# Mutating a nanobody against an anti-sigma factor antagonist

The target, an anti-sigma factor antagonist from an Armatimonadota bacterium: MAEAWRVSRLQIEVKYQDNIPIIAASGECDLITSRKLKETIDNLIATGHCKIIFDFTNMTYIDSSGFRTLLDAKKKTSLKGGDIVLVSPSSPVERVYKLLHLDELIVRTDEVESAVQKLETLSCS

The starting nanobody: QVQLQESGGGLVQPGGSLRLSCAASGSLASMLKTGWYRQPPGKQREWVATIISGGYIFYADSVKGRFAISRDNAKNTVYLQMNDLKPEDTAVYYCNAPSDDESSWGQGTQVTVSS

In silico complex, binder last:
């Protein structure tokens, strides 16, 4: 328990399915912690990925700052002919996603396989 | 609290053009996104176009190539240039700038496309 101060409030694991990165994030994504998410996204794009899945099943909090990071990812991937997909958002994520009307801009699926299928139709340049 | 006011609607012939304005009482540049929506007669409100912070733009498929959204940060105003207007573009047009606490809507401006 003495370690709680030193552990980031946002934990990130990167997995792959069909060579598409899946960012599995848990905890709280706000103005401060979204920096870690941004760094993860930027590293994936710099290494040539243009299709990114966000698994927010275990996200306990997100605000507009957190979603700004996802919209920036959508812009960067779209410029290369790719896209992002939000998978299995937790209730707190779903609430903010709807409040900010992000269904207009960010594709959402219930399962990773559906996200992979949507992204596989894209041709990255 | 940001307040929004749409203007620029009117009656226009098919093939014509209109420019809508959405004036804000506060900074639109600091908002995550600002967008245009429309509600055709007897239908649900539908998304038209969005400009996000940083200036990147997205359009609904039905308006791509005909409509252009833009933002003037100095005037705190978002515009919708509508070209090649069709009868199905007839609707009340609204702008919206959502936030974590609330979603700000304008009162709407009527666009009617009729012979």

The site lay mostly on target helices, where hydrophobic Leu71 and Leu100 were accompanied by Ser64, Arg68, Asp72, Lys74 and Lys75. Target loops added Asp63, His101, Leu102, Glu104 and Leu105. Residues are numbered sequentially along each chain, not by an antibody scheme.

All structures and binding effects were computed, and none was measured. Each trial made three mutations in the template, the best nanobody so far, so the part played by any one mutation could only be inferred.

Trial 1. K33Q in CDR1, with S53L and F58L in CDR2, ranked far lower than the starting template. The variant could not be placed reliably on the target. In the template, Lys33 formed a salt bridge with target Glu104, Ser53 hydrogen-bonded to target Arg68, and Phe58 lay against target Lys74 and Leu105. The mutations removed the charge, hydroxyl and ring behind those contacts.

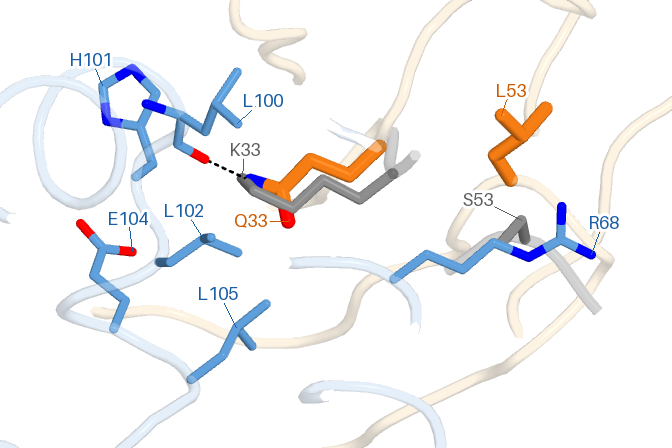
K33Q and S53L near target Arg68 and Glu104, with old side chains in gray, new ones in orange and target residues in blue. Only one of the repeated predictions is pictured each time, with dashes for its possible hydrogen bonds; the discussion ignores those that don't recur across predictions.

Trial 2. Y56F and F58A in CDR2, with S99G in CDR3, were predicted to diminish binding greatly. No dependable complex emerged. Phenylalanine could in principle have kept Tyr56's packing against target Lys75, and Ser99 had only grazed the target, so the loss of the Phe58 ring was a plausible cause.

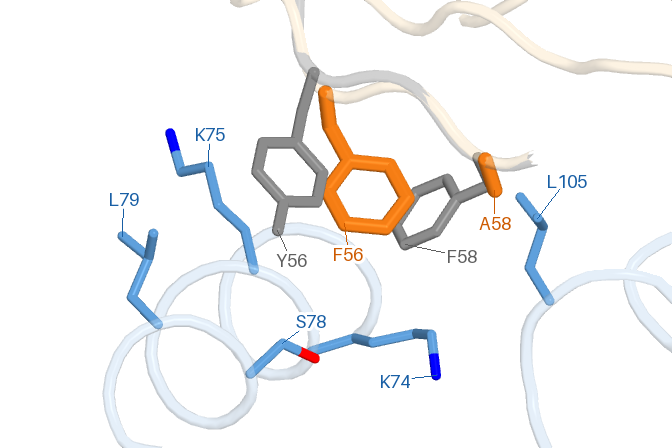
Y56F and F58A overlaid on the template's pose, near target Lys74, Lys75 and Leu105.

Trial 3. L32T, S99G and D100E were computed to be highly unfavorable. The binding mode became uncertain. In CDR1, Leu32 had nestled among target Ser64, Arg68, Leu71 and Leu100, a space that the smaller, polar threonine might fill poorly. In CDR3, Asp100 had hydrogen-bonded to both the backbone and side chain of target Ser64, which a longer glutamate might overshoot.

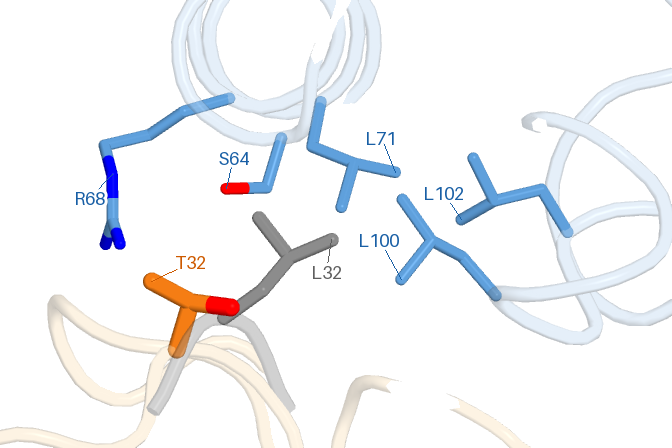
L32T overlaid on the template's pose, among target Ser64, Arg68, Leu71 and Leu100.

Trial 4. With Y56F, S99Y and D100N, the modelled interaction got weaker. Phe56 still lay against target Lys75 and also reached Leu79, but neither Tyr99 nor Asn100 held a lasting contact. The hydrogen bonds to target Ser64 vanished, as did one from framework Trp47 to target Glu104, probably outweighing the added packing.

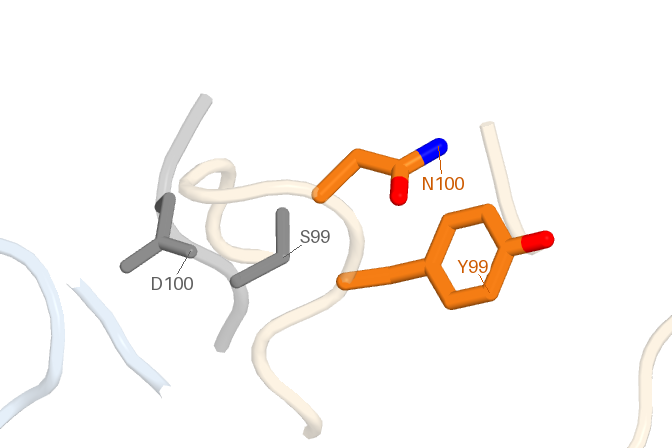
D100N and S99Y, with the template overlaid on the new pose and no target residue near enough to draw.

Trial 5. The variant carrying L32Q, K33Y and D100H ranked far below the template. It gave no trustworthy structure to inspect. Glutamine brought a polar amide to a position that had faced target leucines, while tyrosine could not reproduce Lys33's salt bridge to target Glu104. Either might have contributed, as might the loss of Asp100.

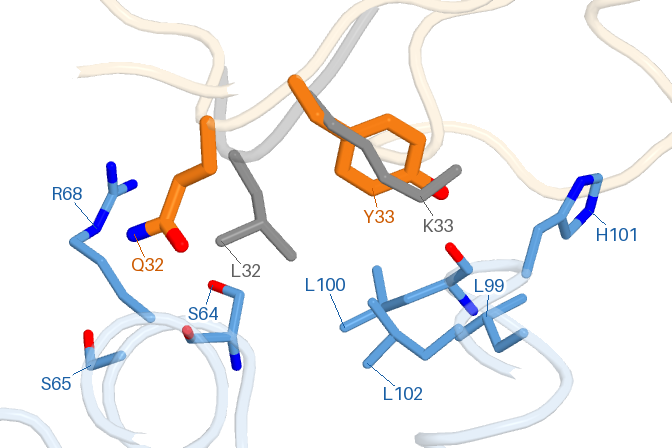
K33Y and L32Q overlaid on the template's pose, near target Arg68, Leu100 and His101.

Trial 6. L32F, Y56D and S99N were predicted to boost binding. Phe32 kept all of leucine's partners and added target Phe67 and Leu102, although Lys33 lost its own contact with the latter. Asp56 stayed against target Lys75 but sat near the like-charged Asp72, and Asn99 remained peripheral. Fuller hydrophobic packing by the new ring seemed the likeliest benefit. This variant became the template.

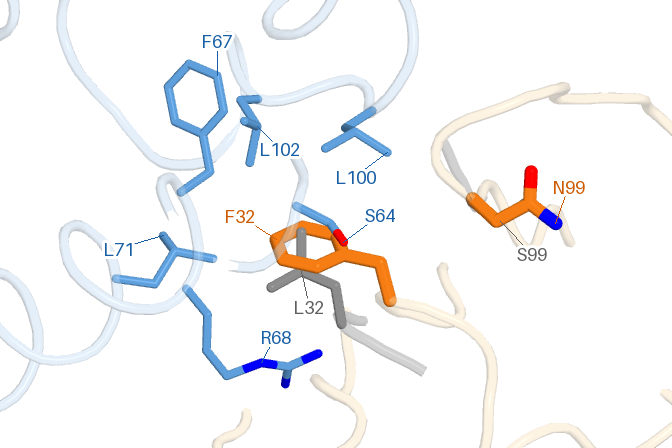
L32F and S99N, with target Phe67, Leu71, Leu100 and Leu102.

Trial 7. T50N, S53T and N99S made the modelled interaction much weaker. In CDR2, Asn50 preserved threonine's hydrogen bond to target Glu104, but Thr53 lost serine's bond to target Arg68, perhaps because its extra methyl group misaligned the hydroxyl. Asp100 also stopped packing against target Asp63. These modest changes did not fully explain so large a drop.

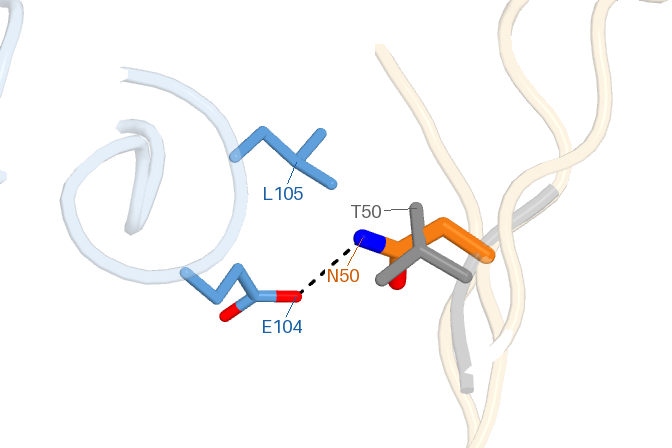
T50N beside target Glu104 and Leu105.

Trial 8. Together, K33N, T50I and F58I ranked far lower. The nanobody's placement was unresolved. Lys33 and Thr50 had both made polar contacts with target Glu104, and a short neutral amide and a hydrocarbon were probably poor substitutes. The broad ring of Phe58 was gone as well.

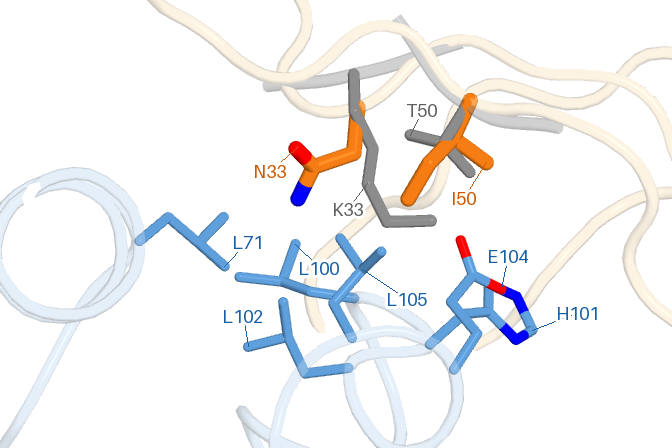
K33N and T50I overlaid on the template's pose, near target His101, Glu104 and Leu105.

Trial 9. K33M, G54D and P98A were computed to be favorable. Met33 gave up lysine's salt bridge to target Glu104 and hydrogen bond to the target Leu100 backbone, packing instead against target Leu100 and Leu102. In CDR3, Ala98 still touched target Leu100, while Asp54 in CDR2 only skimmed target Arg68. Elsewhere, Thr50 gained packing with target Leu105, Phe58 reached target Leu71, and Asn96 hydrogen-bonded to target His101. These gains apparently outweighed the losses, which included framework Tyr37's contacts with target Glu104 and Phe32's with target Leu102. All three mutations were carried forward.

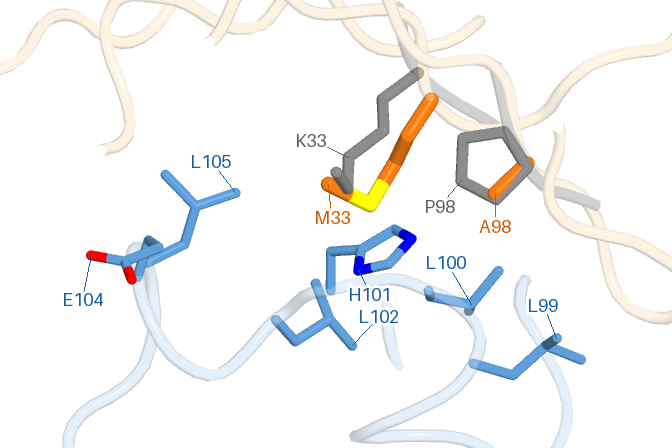
K33M and P98A, with target Leu100, His101, Leu102 and Glu104.

Trial 10. F32Y, S53I and I57V were predicted to diminish binding. Tyr32 lost phenylalanine's contacts with target Leu71 and Leu100, suggesting that a hydroxyl suited this hydrophobic patch poorly. Ile53 could not hydrogen-bond to target Arg68. Val57 retained a bond to target Lys75, which came from the nanobody's backbone and needed no particular side-chain group.

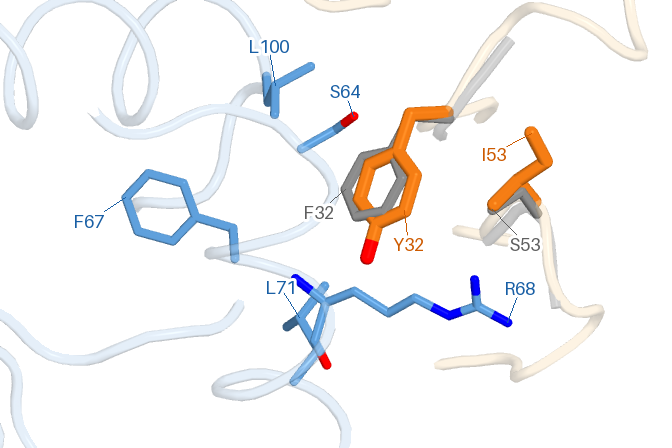
F32Y and S53I near target Arg68, Leu71 and Leu100.

Trial 11. After F32L, F58V and D100V, the modelled interaction got far weaker. Leu32 touched only target Leu100, and Val58 only target Leu105, so both positions let go of target Leu71. Val100 reached target Arg95 and Val96 but forfeited the hydrogen bonds to target Ser64. Shrinking both aromatic residues probably removed too much packing.

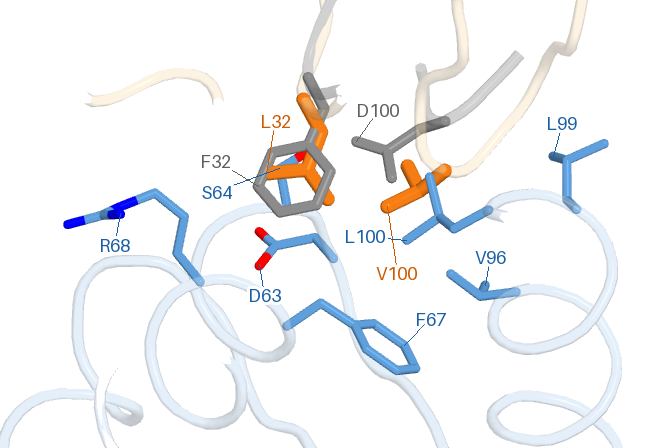
D100V and F32L, with target Asp63, Ser64, Val96 and Leu100.

Trial 12. F32E, F58W and D100P ranked much lower than the template. Glu32 hydrogen-bonded to target Ser64 but abandoned the target leucines, as might be expected of a charged group. Trp58 kept only target Leu105, so a bigger ring did not mean more contact. Pro100 lost aspartate's bonds to target Ser64, and a new salt bridge from Asp56 to target Lys75 evidently failed to compensate.

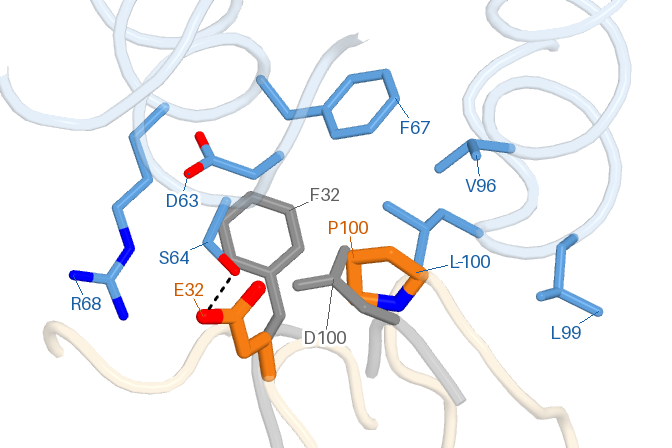
D100P and F32E near target Ser64, Arg68, Val96 and Leu100.

Trial 13. M33I, S53D and D101Y ranked higher than the template. Asp53 turned serine's hydrogen bond with target Arg68 into a salt bridge. Ile33 stayed against target Leu100 while releasing Leu102, and Tyr101 in CDR3, like the aspartate before it, hardly met target Leu99. The charge pairing was the most plausible source of the gain, and the variant took over as template.

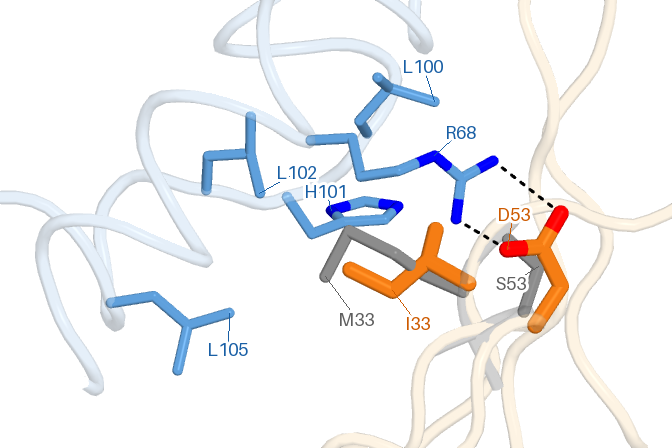
M33I and S53D, with target Arg68, Leu100 and Leu102.

Trial 14. D54Y, A98L and E102W were computed to be strongly unfavorable. Neither Tyr54 nor Trp102 found a stable partner. Leu98 added packing against target His101, but Asn96 and Ser103 of CDR3 both lost their hydrogen bonds to that histidine. The bulkier leucine may have displaced them.

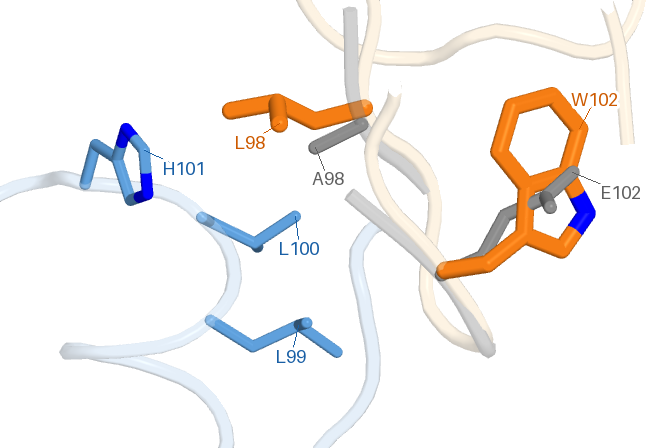
A98L and E102W, with target Leu99, Leu100 and His101.

Trial 15. With I33Y, T50S and N99G, predicted binding fell sharply. Tyr33 lay against target His101 instead of Leu100, and Ser50, lacking threonine's methyl, scarcely reached target Leu105. Phe58 lost target Leu71 and Lys75, and Ile57 lost its backbone bond. Despite new contacts from Tyr37 and Asp56, the nanobody seemed to have shifted at the expense of CDR2 packing.

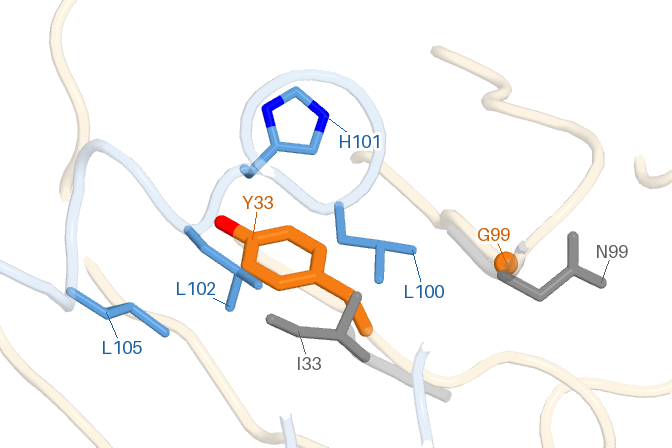
I33Y and N99G near target Leu100, His101 and Leu102.

Trial 16. I52K, A98S and D100T weakened the modelled interaction. In CDR2, Lys52 kept isoleucine's contact with target Leu71 and paired with target Asp72, but came close to the positive Arg68. Ser98 gained a hydrogen bond to the target Leu99 backbone, whereas Thr100 lost those to target Ser64. Repulsion and the missing bonds may have cost more than the new contacts returned.

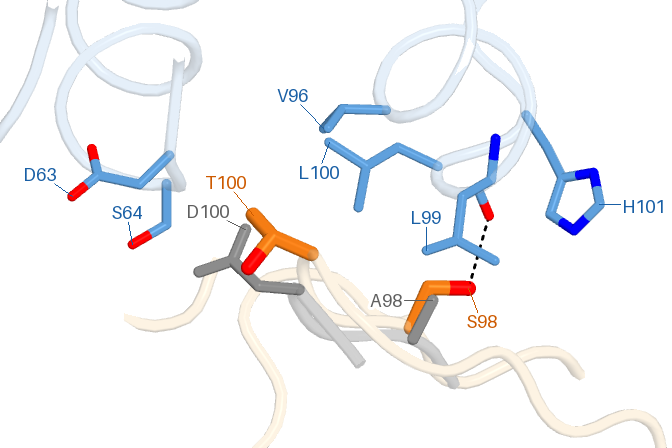
D100T and A98S, with target Ser64, Val96, Leu99 and Leu100.

Trial 17. The combination of D54N, F58D and N99W ranked far lower. Phe58 had spanned target Leu71, Lys74, Lys75 and Leu105, yet Asp58 held on to nothing, even with lysines on offer. Asn54 and Trp99 lost contacts that had been marginal anyway. This pointed to a need for nonpolar surface at position 58.

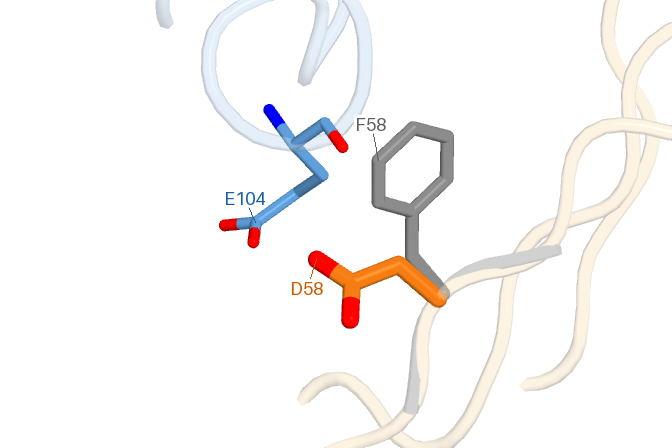
F58D and target Glu104, with the template overlaid on the new pose.

Trial 18. F32L, D56L and D100Y were computed to be unfavorable. Leu56 removed a like-charge pairing with target Asp72 and settled against target Leu71 and Lys75, which looked helpful. However, Leu32 fell short of target Leu71, and Tyr100 traded the bonds to target Ser64 for one to the target Ile62 backbone. Any benefit at position 56 may have been masked.

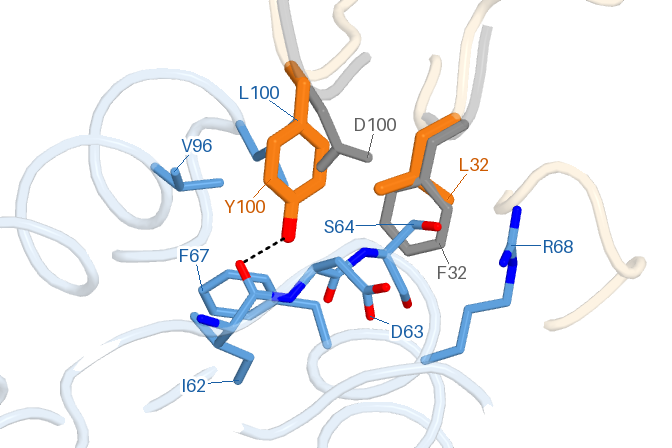
D100Y and F32L near target Ile62, Ser64, Arg68 and Leu100.

Trial 19. T50W, D54W and N99W were predicted to diminish binding severely. The modelling did not settle on a convincing complex. Thr50 had fitted against target Leu105, where tryptophan was possibly too large, though the two tryptophans at the rim could also have interfered.

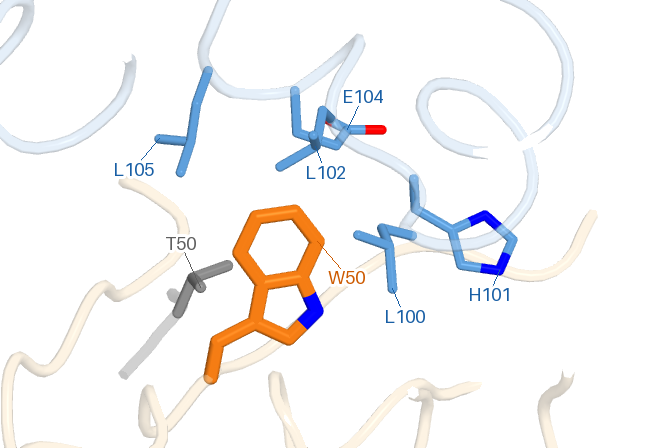
T50W, with target Leu102, Glu104 and Leu105.

The best design came from trial 13 and ranked far higher than the start, with a confidently predicted interface. It carried L32F, K33I, S53D, G54D, Y56D, P98A, S99N and D101Y.

Its sequence: QVQLQESGGGLVQPGGSLRLSCAASGSLASMFITGWYRQPPGKQREWVATIIDDGDIFYADSVKGRFAISRDNAKNTVYLQMNDLKPEDTAVYYCNAANDYESSWGQGTQVTVSS

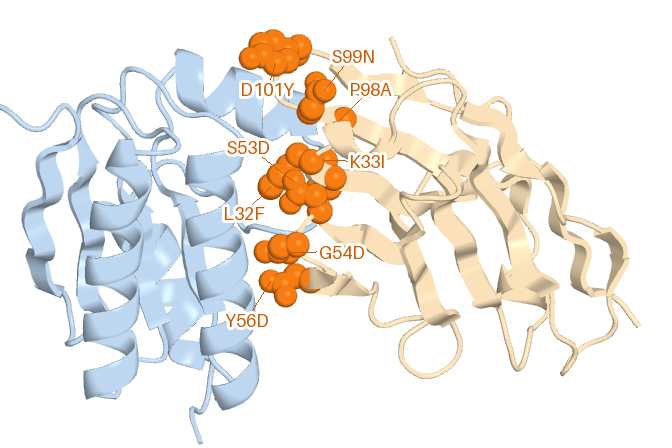
The final complex, with the target in pale blue, the nanobody in pale orange and the side chains that differ from the start as orange spheres.

The predictions favored a hydrophobic center built on phenylalanines at nanobody positions 32 and 58, which together covered target Leu71, Leu100 and Leu105. Around them, they favored a nonaromatic hydrophobic side chain at 33, threonine at 50, isoleucine at 52 and a compact alanine at 98. The preferred polar contacts were Asp53 with target Arg68, Asp100 with target Ser64, and Asn96 and Ser103 with target His101. The original salt bridge to target Glu104 was dispensable.

Although no mutation was tested alone, every variant that replaced Phe32, Thr50, Phe58 or Asp100 ranked lower. The predictions also argued against tyrosine at 33, hydrophobic residues at 53, and large aromatics at the peripheral positions 54, 99 and 102.